Scientist: A strand glutamate stands out at this site, offering the binder both its charged side chain and its backbone. It belongs to our target, a YhcH/YjgK/YiaL family protein from Paenibacillus.

The target sequence is MIFSDLATWELEKALYPKALNRGLEYIRSTDFSTMAPGKHDIEGDLMFVMVQEPTTQSWEKQRPESHQTYIDIQYLIEGEELIKVARLTSEAVISEEDFASRDIAFYKTTSVESSILLLPGNFTVFYPSDIHRPVCSVKEGQKIKKVVIKIHKSLLEL

The starting minibinder is RPLTEEELAILFDEEDEYFSDAVRLAIGHLDASGRASGDAAEQFEYFITNYEQHLSREAYRIIERLSEAQMAEVWRGLVAQARR

Backbone model:
């Protein structure tokens, strides 16, 4: 996984695969205040963005999840978001699997979780081995604005 | 085709706390943003966009097949249930 900030991306850009840099450039060059919530295509089924404005909840109300086909860039625009992360290990127990329809699995049990506090301008990158519990509240439920760029693994030669 | 009794039981299951909590959050969000008086199908799409991770596999499979009219009918029913 990656945890970074769009303000320091230029310093790290040479370390990232081209497809990740394409997604981050899309975020930097786009005015999301003019975009409706929902899915918007960038490159057909290979790359798209989800514009979202959910309310955060306590971590117990958020299910740990992972993906197999798409890589996530999660970028926070407004508010504060806590994301809990875990390594996909043999300790993980799937509670629900829906890879065919939504490219998602949910977990009943994970390895120990770590917490990442996102502030506006921060981004994370989640690979298939990155179990994440997004949209957690820091303290109280808060409306946030975020975007998730989905990058098909074929663009990363995976 | 009309929703079956089984499909209605899945969508309106008040014991599905993930789903029912997400419905209440979406209603609050729509109220605060001034969208609560709009098209019910559009409100349901807003709910799905922001809270898809709260859907069971079975609920998602039902929802993805709904017509616009059915989305509106389901959303109105969910709002009524949440406000009881």
């Amino acid at each position: 996984m990656i945890f970074s900030d769009l303000a320091t991306w230029e310093l790290e850009k040479a370390l990232y695969p081209k497809a990740l840099n394409r997604g981050l450039e899309y975020i930097r060059s786009t005015d999301f205040s003019t975009m409706a919530p929902g899915k918007h295509d960038i490159e057909g089924d290979l790359m798209f963005v989800m514009v979202q404005e959910p309310t955060t909840q306590s971590w117990e109300k958020q299910r740990p999840e992972s993906h197999q086909t798409y890589i996530d860039i999660q970028y926070l625009i407004e508010g504060e978001e806590l994301i809990k992360v875990a390594r996909l290990t043999s300790e993980a127990v799937i509670s629900e699997e829906d890879f065919a329809s939504r490219d998602i699995a949910f977990y009943k049990t994970t390895s120990v979780e770590s917490s990442i506090l996102l502030l506006p301008g921060n981004f994370t990158v989640f690979y298939p081995s990155d179990i994440h519990r997004p949209v957690c509240s820091v303290k109280e439920g808060q409306k946030i604005k975020k975007v998730v760029i989905k990058i098909h693994k074929s663009l990363l030669e995976l | 085709r009309p929703l079956t009794e089984e499909e209605l039981a899945i969508l309106f299951d008040e014991e599905d706390e993930y789903f029912s909590d997400a419905v209440r959050l979406a209603i609050g969000h729509l109220d605060a943003s001034g969208r609560a008086s709009g098209d019910a199908a559009e409100q349901f799409e807003y709910f799905i966009t922001n809270y898809e991770q709260h859907l069971s596999r079975e609920a998602y499979r039902i929802i993805e097949r709904l017509s616009e009219a059915q989305m509106a009918e389901v959303w109105r029913g969910l709002v009524a249930q949440a406000r009881r």

How do they meet?

Colleague: That glutamate is target Glu53, contacted by binder His29, Arg35, Tyr46 and Asn50. The binder's second helix also reaches target Thr55, Gln57 and Lys61, its third runs from target Pro37 toward Arg63, and its fourth lies by target Glu96, Asp98 and Arg102. These structures, and every gain, loss or unchanged result I describe, are computed estimates rather than measurements.

Scientist: What does the binder mutation Tyr51Trp do?

Colleague: It is expected to reduce affinity sharply, so the starting design remains the current lead. Tyr51, in the third helix, rests against target Pro54 and hydrogen bonds to the Thr55 backbone. With tryptophan, the binder cannot be placed reliably. Presumably the larger ring, lacking the hydroxyl, cannot reproduce that fit.

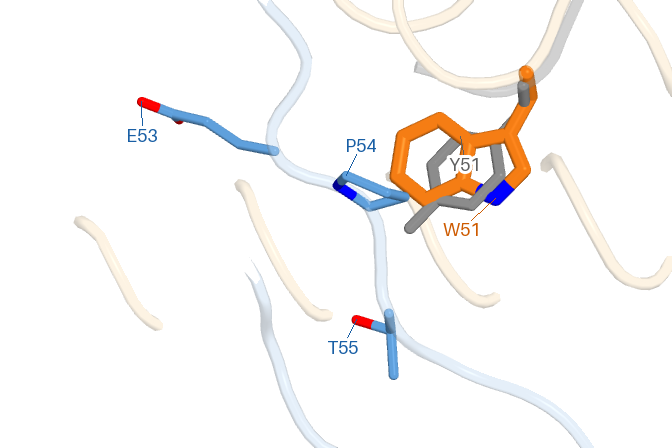
Tyr51Trp, with the old side chain in gray, the new one in orange, and target Glu53, Pro54 and Thr55 in blue. Each close-up shows one of several predicted models, with close polar atoms joined by dashes; some don't hold up in repeat predictions, and the text doesn't count them.

Scientist: And Thr49Asp, in the same helix?

Colleague: A large gain in affinity is expected, and this becomes the current lead. Aspartate keeps threonine's contact with target Gly38 and its backbone hydrogen bond to target Gln52, but leaves Pro37. Binder Tyr46 also leaves Pro37 and switches its hydrogen bond from the side chain of target Glu53 to the backbone. These shifts do not readily explain so large a gain.

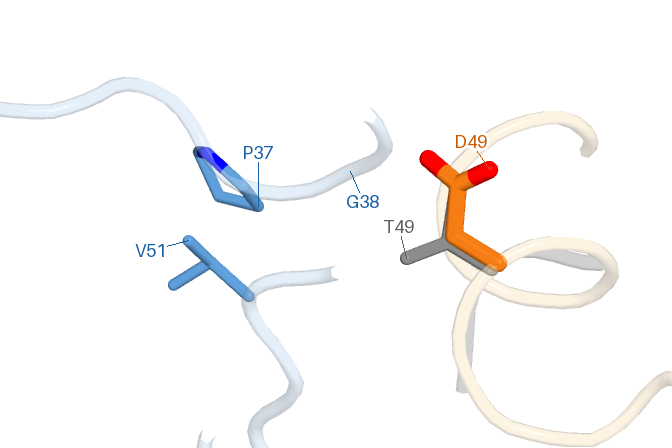
Thr49Asp beside target Pro37, Gly38 and Val51.

Scientist: What about Glu7Asp?

Colleague: Predicted affinity is about the same, and the mutation is not kept. This first-helix position stays acidic, and neither side chain makes lasting contact with the target.

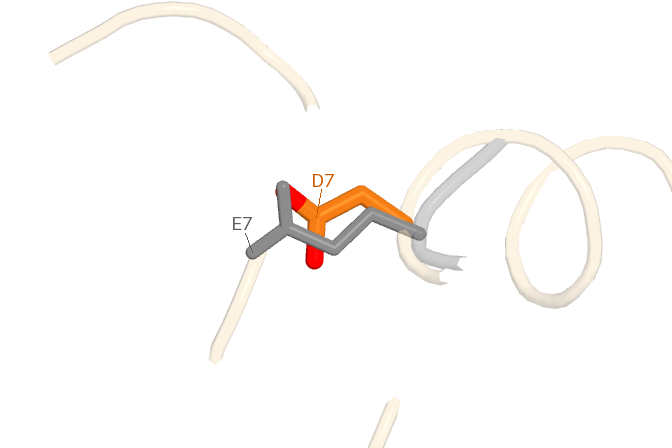
Glu7Asp, with no target residue near enough to draw.

Scientist: How does Leu25His+Gln53Phe fare?

Colleague: The pair is expected to reduce affinity greatly and is dropped. In the current lead, Leu25 lies against target Thr55 and Gln57, while binder Gln53 touches target Phe106 and bonds through its backbone to Arg63. The design makes one position more polar and the other aromatic. No dependable bound arrangement emerges, and neither mutation can be blamed alone.

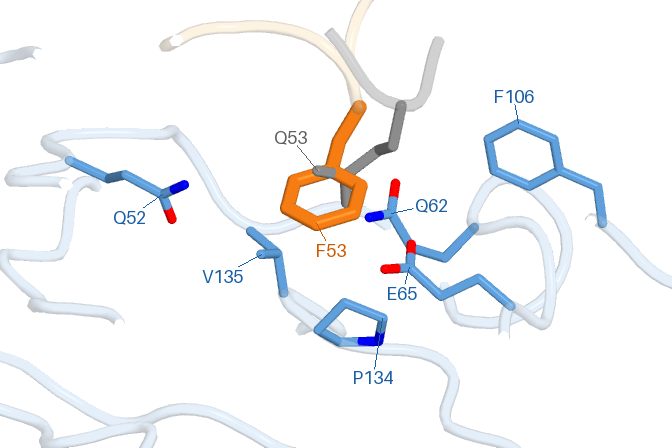
Gln53Phe among target Gln62, Glu65, Phe106 and Pro134.

Scientist: What happens with Arg57Ala, in the fourth helix?

Colleague: Affinity is expected to fall, so arginine stays. Alanine preserves the backbone hydrogen bond to target Glu96 and the contact with Asp98, and also nestles against Glu96. The contacts leave the loss unexplained.

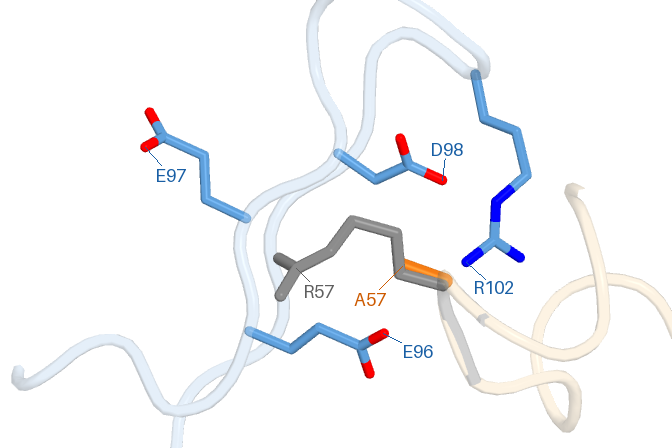
Arg57Ala near target Glu96, Asp98 and Arg102.

Scientist: And His29Gln, in the second helix?

Colleague: That is expected to enhance affinity, and it joins Asp49 in the current lead. Histidine by now only grazes target Glu53 and Lys143. Glutamine hydrogen bonds to the backbones of target Glu53 and Thr55 and to the Thr55 side chain. Its flexible amide, both donor and acceptor, seems suited to this exposed backbone. Binder Tyr46 also returns to target Pro37 and the Glu53 side chain.

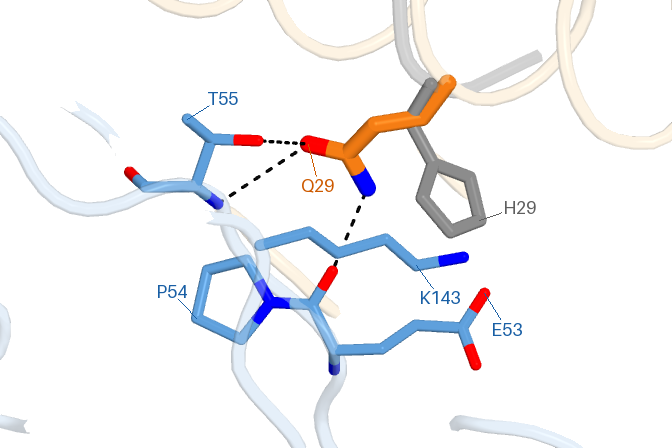
His29Gln with target Glu53, Thr55 and Lys143.

Scientist: What comes of Tyr46His+Asn50His+Glu52Asp+Tyr60Trp?

Colleague: A steep drop in affinity is predicted, and the current lead stands. Binder Tyr46 and Asn50 normally hydrogen bond to target Glu53, while binder Glu52 and Tyr60 lean on target Arg102. The mutations alter side-chain reach or shape at both patches, but the complex is too uncertain to show which matters.

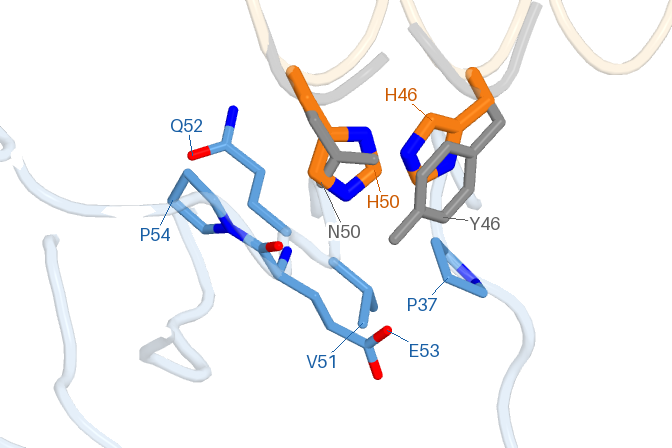
Asn50His and Tyr46His near target Pro37, Gln52, Glu53 and Pro54.

Scientist: How about Asp21Glu?

Colleague: It is expected to reduce affinity and is set aside. Asp21, in the second helix, forms a salt bridge with target Lys61, whereas glutamate merely brushes Lys61 and Gln57. The charge is identical, so the extra methylene probably carries the carboxylate out of position.

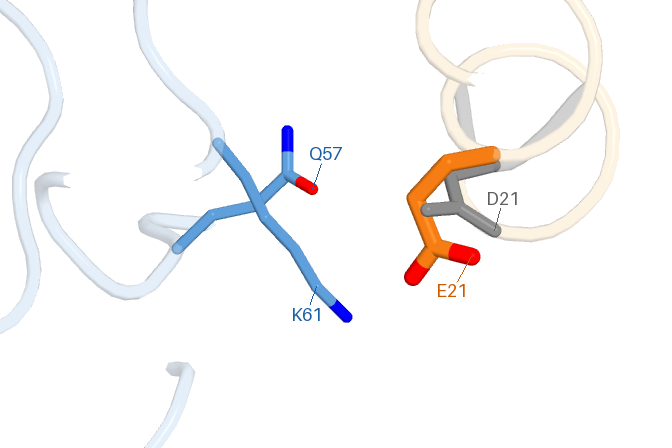
Asp21Glu beside target Gln57 and Lys61.

Scientist: And Leu25Asn+Asn50Tyr?

Colleague: Expected affinity falls a long way, so neither is kept. The design replaces the leucine against target Thr55 and Gln57 with a polar residue, and the amide bonded to the target Glu53 backbone with a bulky ring. Either could hurt, and there is no trustworthy placement to inspect.

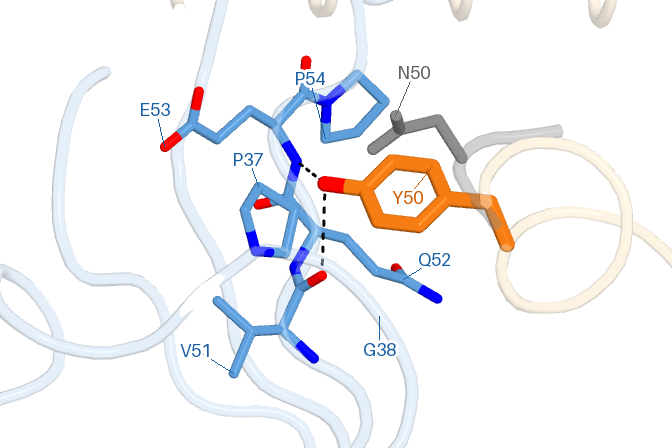
Asn50Tyr with target Pro37, Gly38, Glu53 and Pro54.

Scientist: What does Gln29Arg do?

Colleague: It is expected to reduce affinity severely, and glutamine remains. Arginine bonds to the backbones of target Glu53 and Pro54, but loses the bonds to Thr55 and brings its positive charge close to target Lys143. Repulsion plausibly adds to the cost of leaving Thr55, which histidine also fails to engage.

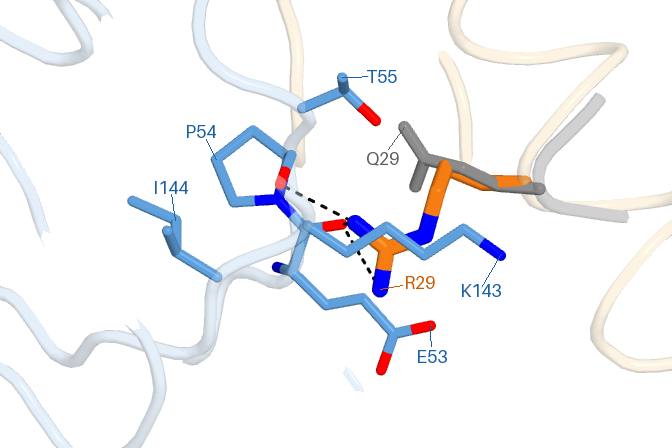
Gln29Arg near target Glu53, Pro54, Thr55 and Lys143.

Scientist: What about His54Ser+Ser56His?

Colleague: Much weaker binding is predicted, leaving the current lead in place. Binder His54 hydrogen bonds to target Gln62, and Ser56, in the following loop, skims target Arg63, Glu96 and Arg102. Serine might fall short of Gln62, or histidine might crowd the loop, but the design's position on the target is unresolved.

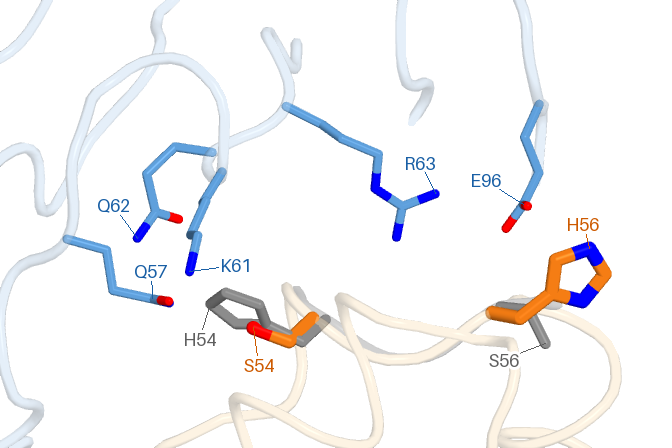
His54Ser+Ser56His laid onto the earlier design's pose, with target Gln62, Arg63 and Glu96.

Scientist: And Tyr51Ile?

Colleague: This is expected to reduce affinity greatly, so tyrosine stays. No reliable complex forms in the prediction. Isoleucine offers neither a flat ring for target Pro54 nor a hydroxyl for the Thr55 backbone. Together with tryptophan, it suggests that hydrophobic bulk alone is insufficient here.

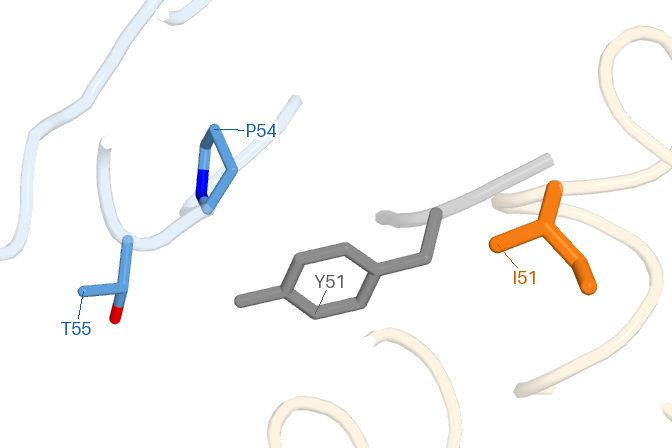
Tyr51Ile beside target Pro54 and Thr55.

Scientist: How does Asp31Glu+Gln53Arg fare?

Colleague: The pair is expected to enhance affinity, and both enter the current lead. Binder Arg53 keeps the backbone bond to target Arg63 and adds a salt bridge with Glu65, plus hydrogen bonds to Gln62 and the Arg63 backbone. It rests on target Pro134 instead of Phe106. Meanwhile binder Leu55 loses its bond to target Arg63, and binder Arg57 its packing against Glu96. Position 31 has no sustained contact either way, so arginine is the likelier contributor, though no design isolates it.

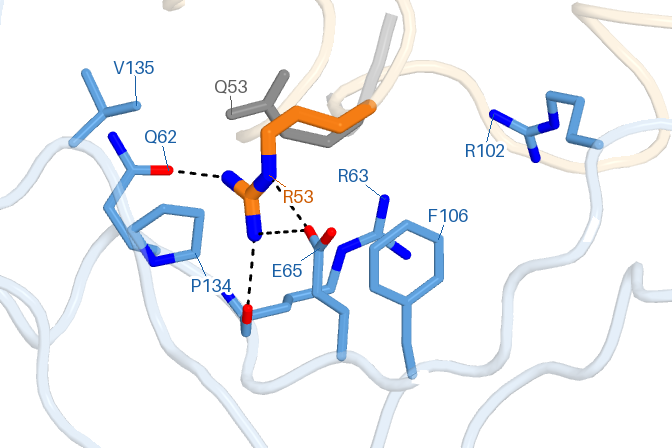
Gln53Arg among target Gln62, Arg63, Glu65, Phe106 and Pro134.

Scientist: What happens with Tyr18Asp?

Colleague: Little change in affinity is expected, and tyrosine is retained. In the second helix, its ring lies along target Lys61 and Arg63, while aspartate forms a salt bridge with Arg63. The two kinds of interaction may be worth about the same.

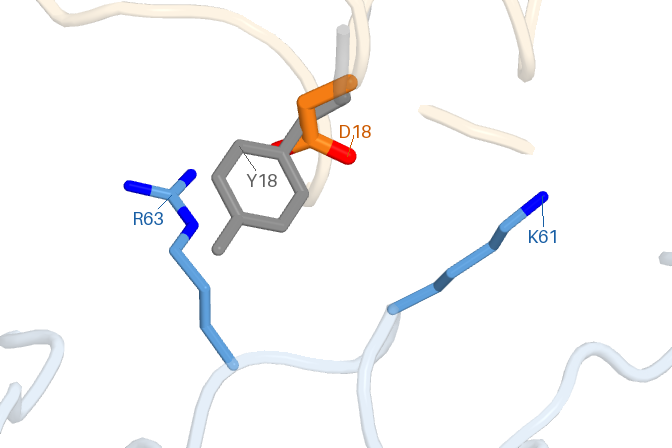
Tyr18Asp with target Lys61 and Arg63.

Scientist: And Glu7Asp+Ser33Ala+Ser37Gly+Phe47Met?

Colleague: Together they are expected to enhance affinity, making this the current lead. None holds a target contact before or after. Elsewhere, binder Asp21 gains a hydrogen bond to target Gln57 and binder Arg53 meets target Phe106, while binder Tyr18 leaves target Lys61. The effect may be indirect, since alanine suits helices and glycine frees loops, but no single mutation can take credit.

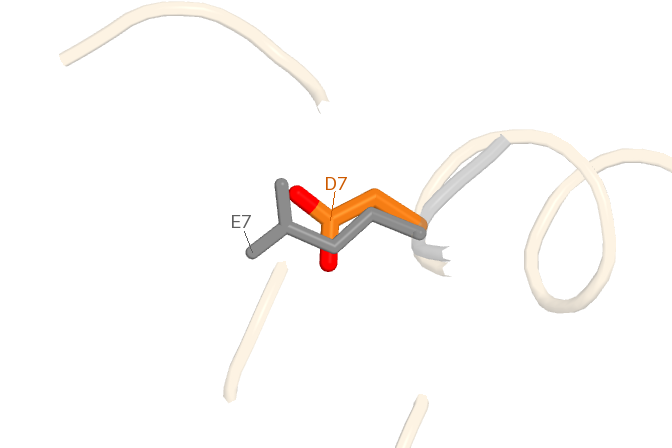
Glu7Asp, with no target residue within drawing range.

Scientist: What does Arg57Ala do in this background?

Colleague: Predicted affinity is essentially unchanged, and the mutation is not adopted. Both residues bond through their backbone to target Glu96 and touch Asp98. Given the earlier loss, arginine's value appears to depend on the rest of the binder.

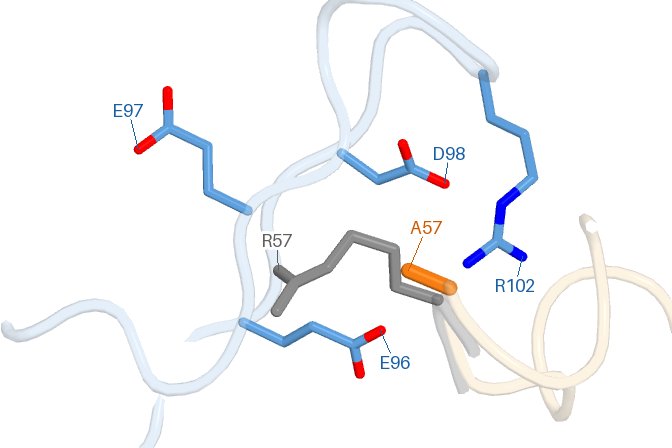
Arg57Ala beside target Glu96, Glu97, Asp98 and Arg102.

Scientist: Which design comes out best overall?

Colleague: The one carrying Glu7Asp+His29Gln+Asp31Glu+Ser33Ala+Ser37Gly+Phe47Met+Thr49Asp+Gln53Arg. It is expected to bind far more strongly than the start, and its interface is modelled with confidence.

Its sequence is RPLTEEDLAILFDEEDEYFSDAVRLAIGQLEAAGRAGGDAAEQFEYMIDNYERHLSREAYRIIERLSEAQMAEVWRGLVAQARR

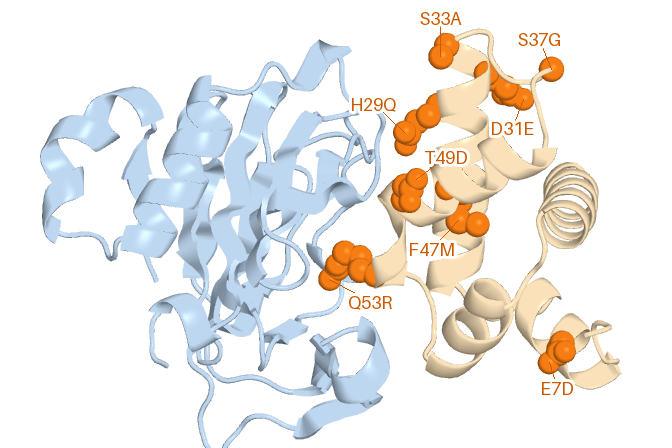
The final complex, with the target pale blue, the binder pale orange, and side chains that differ from the start as orange spheres.

Scientist: So what does this target want from a binder?

Colleague: The predictions favor well-placed hydrogen bonds to target Glu53 through Thr55, from a glutamine at binder position 29 and a tyrosine at 51. They favor aspartate at 49, beside target Gly38, and a short acid at 21 for target Lys61. Arginine at binder position 53 suits target Glu65, although that evidence comes from a paired mutation.

Binder Leu25, Tyr46, Asn50, Glu52 and Tyr60 also carry the interface and seem worth keeping, as do His54 and Ser56, but all are changed only in combination. Position 18 accepts tyrosine or aspartate, and alanine at 57 is tolerated in only one of the two backgrounds. The predictions argue against tryptophan or isoleucine at 51, a longer acid at 21, and arginine at 29, where it approaches target Lys143.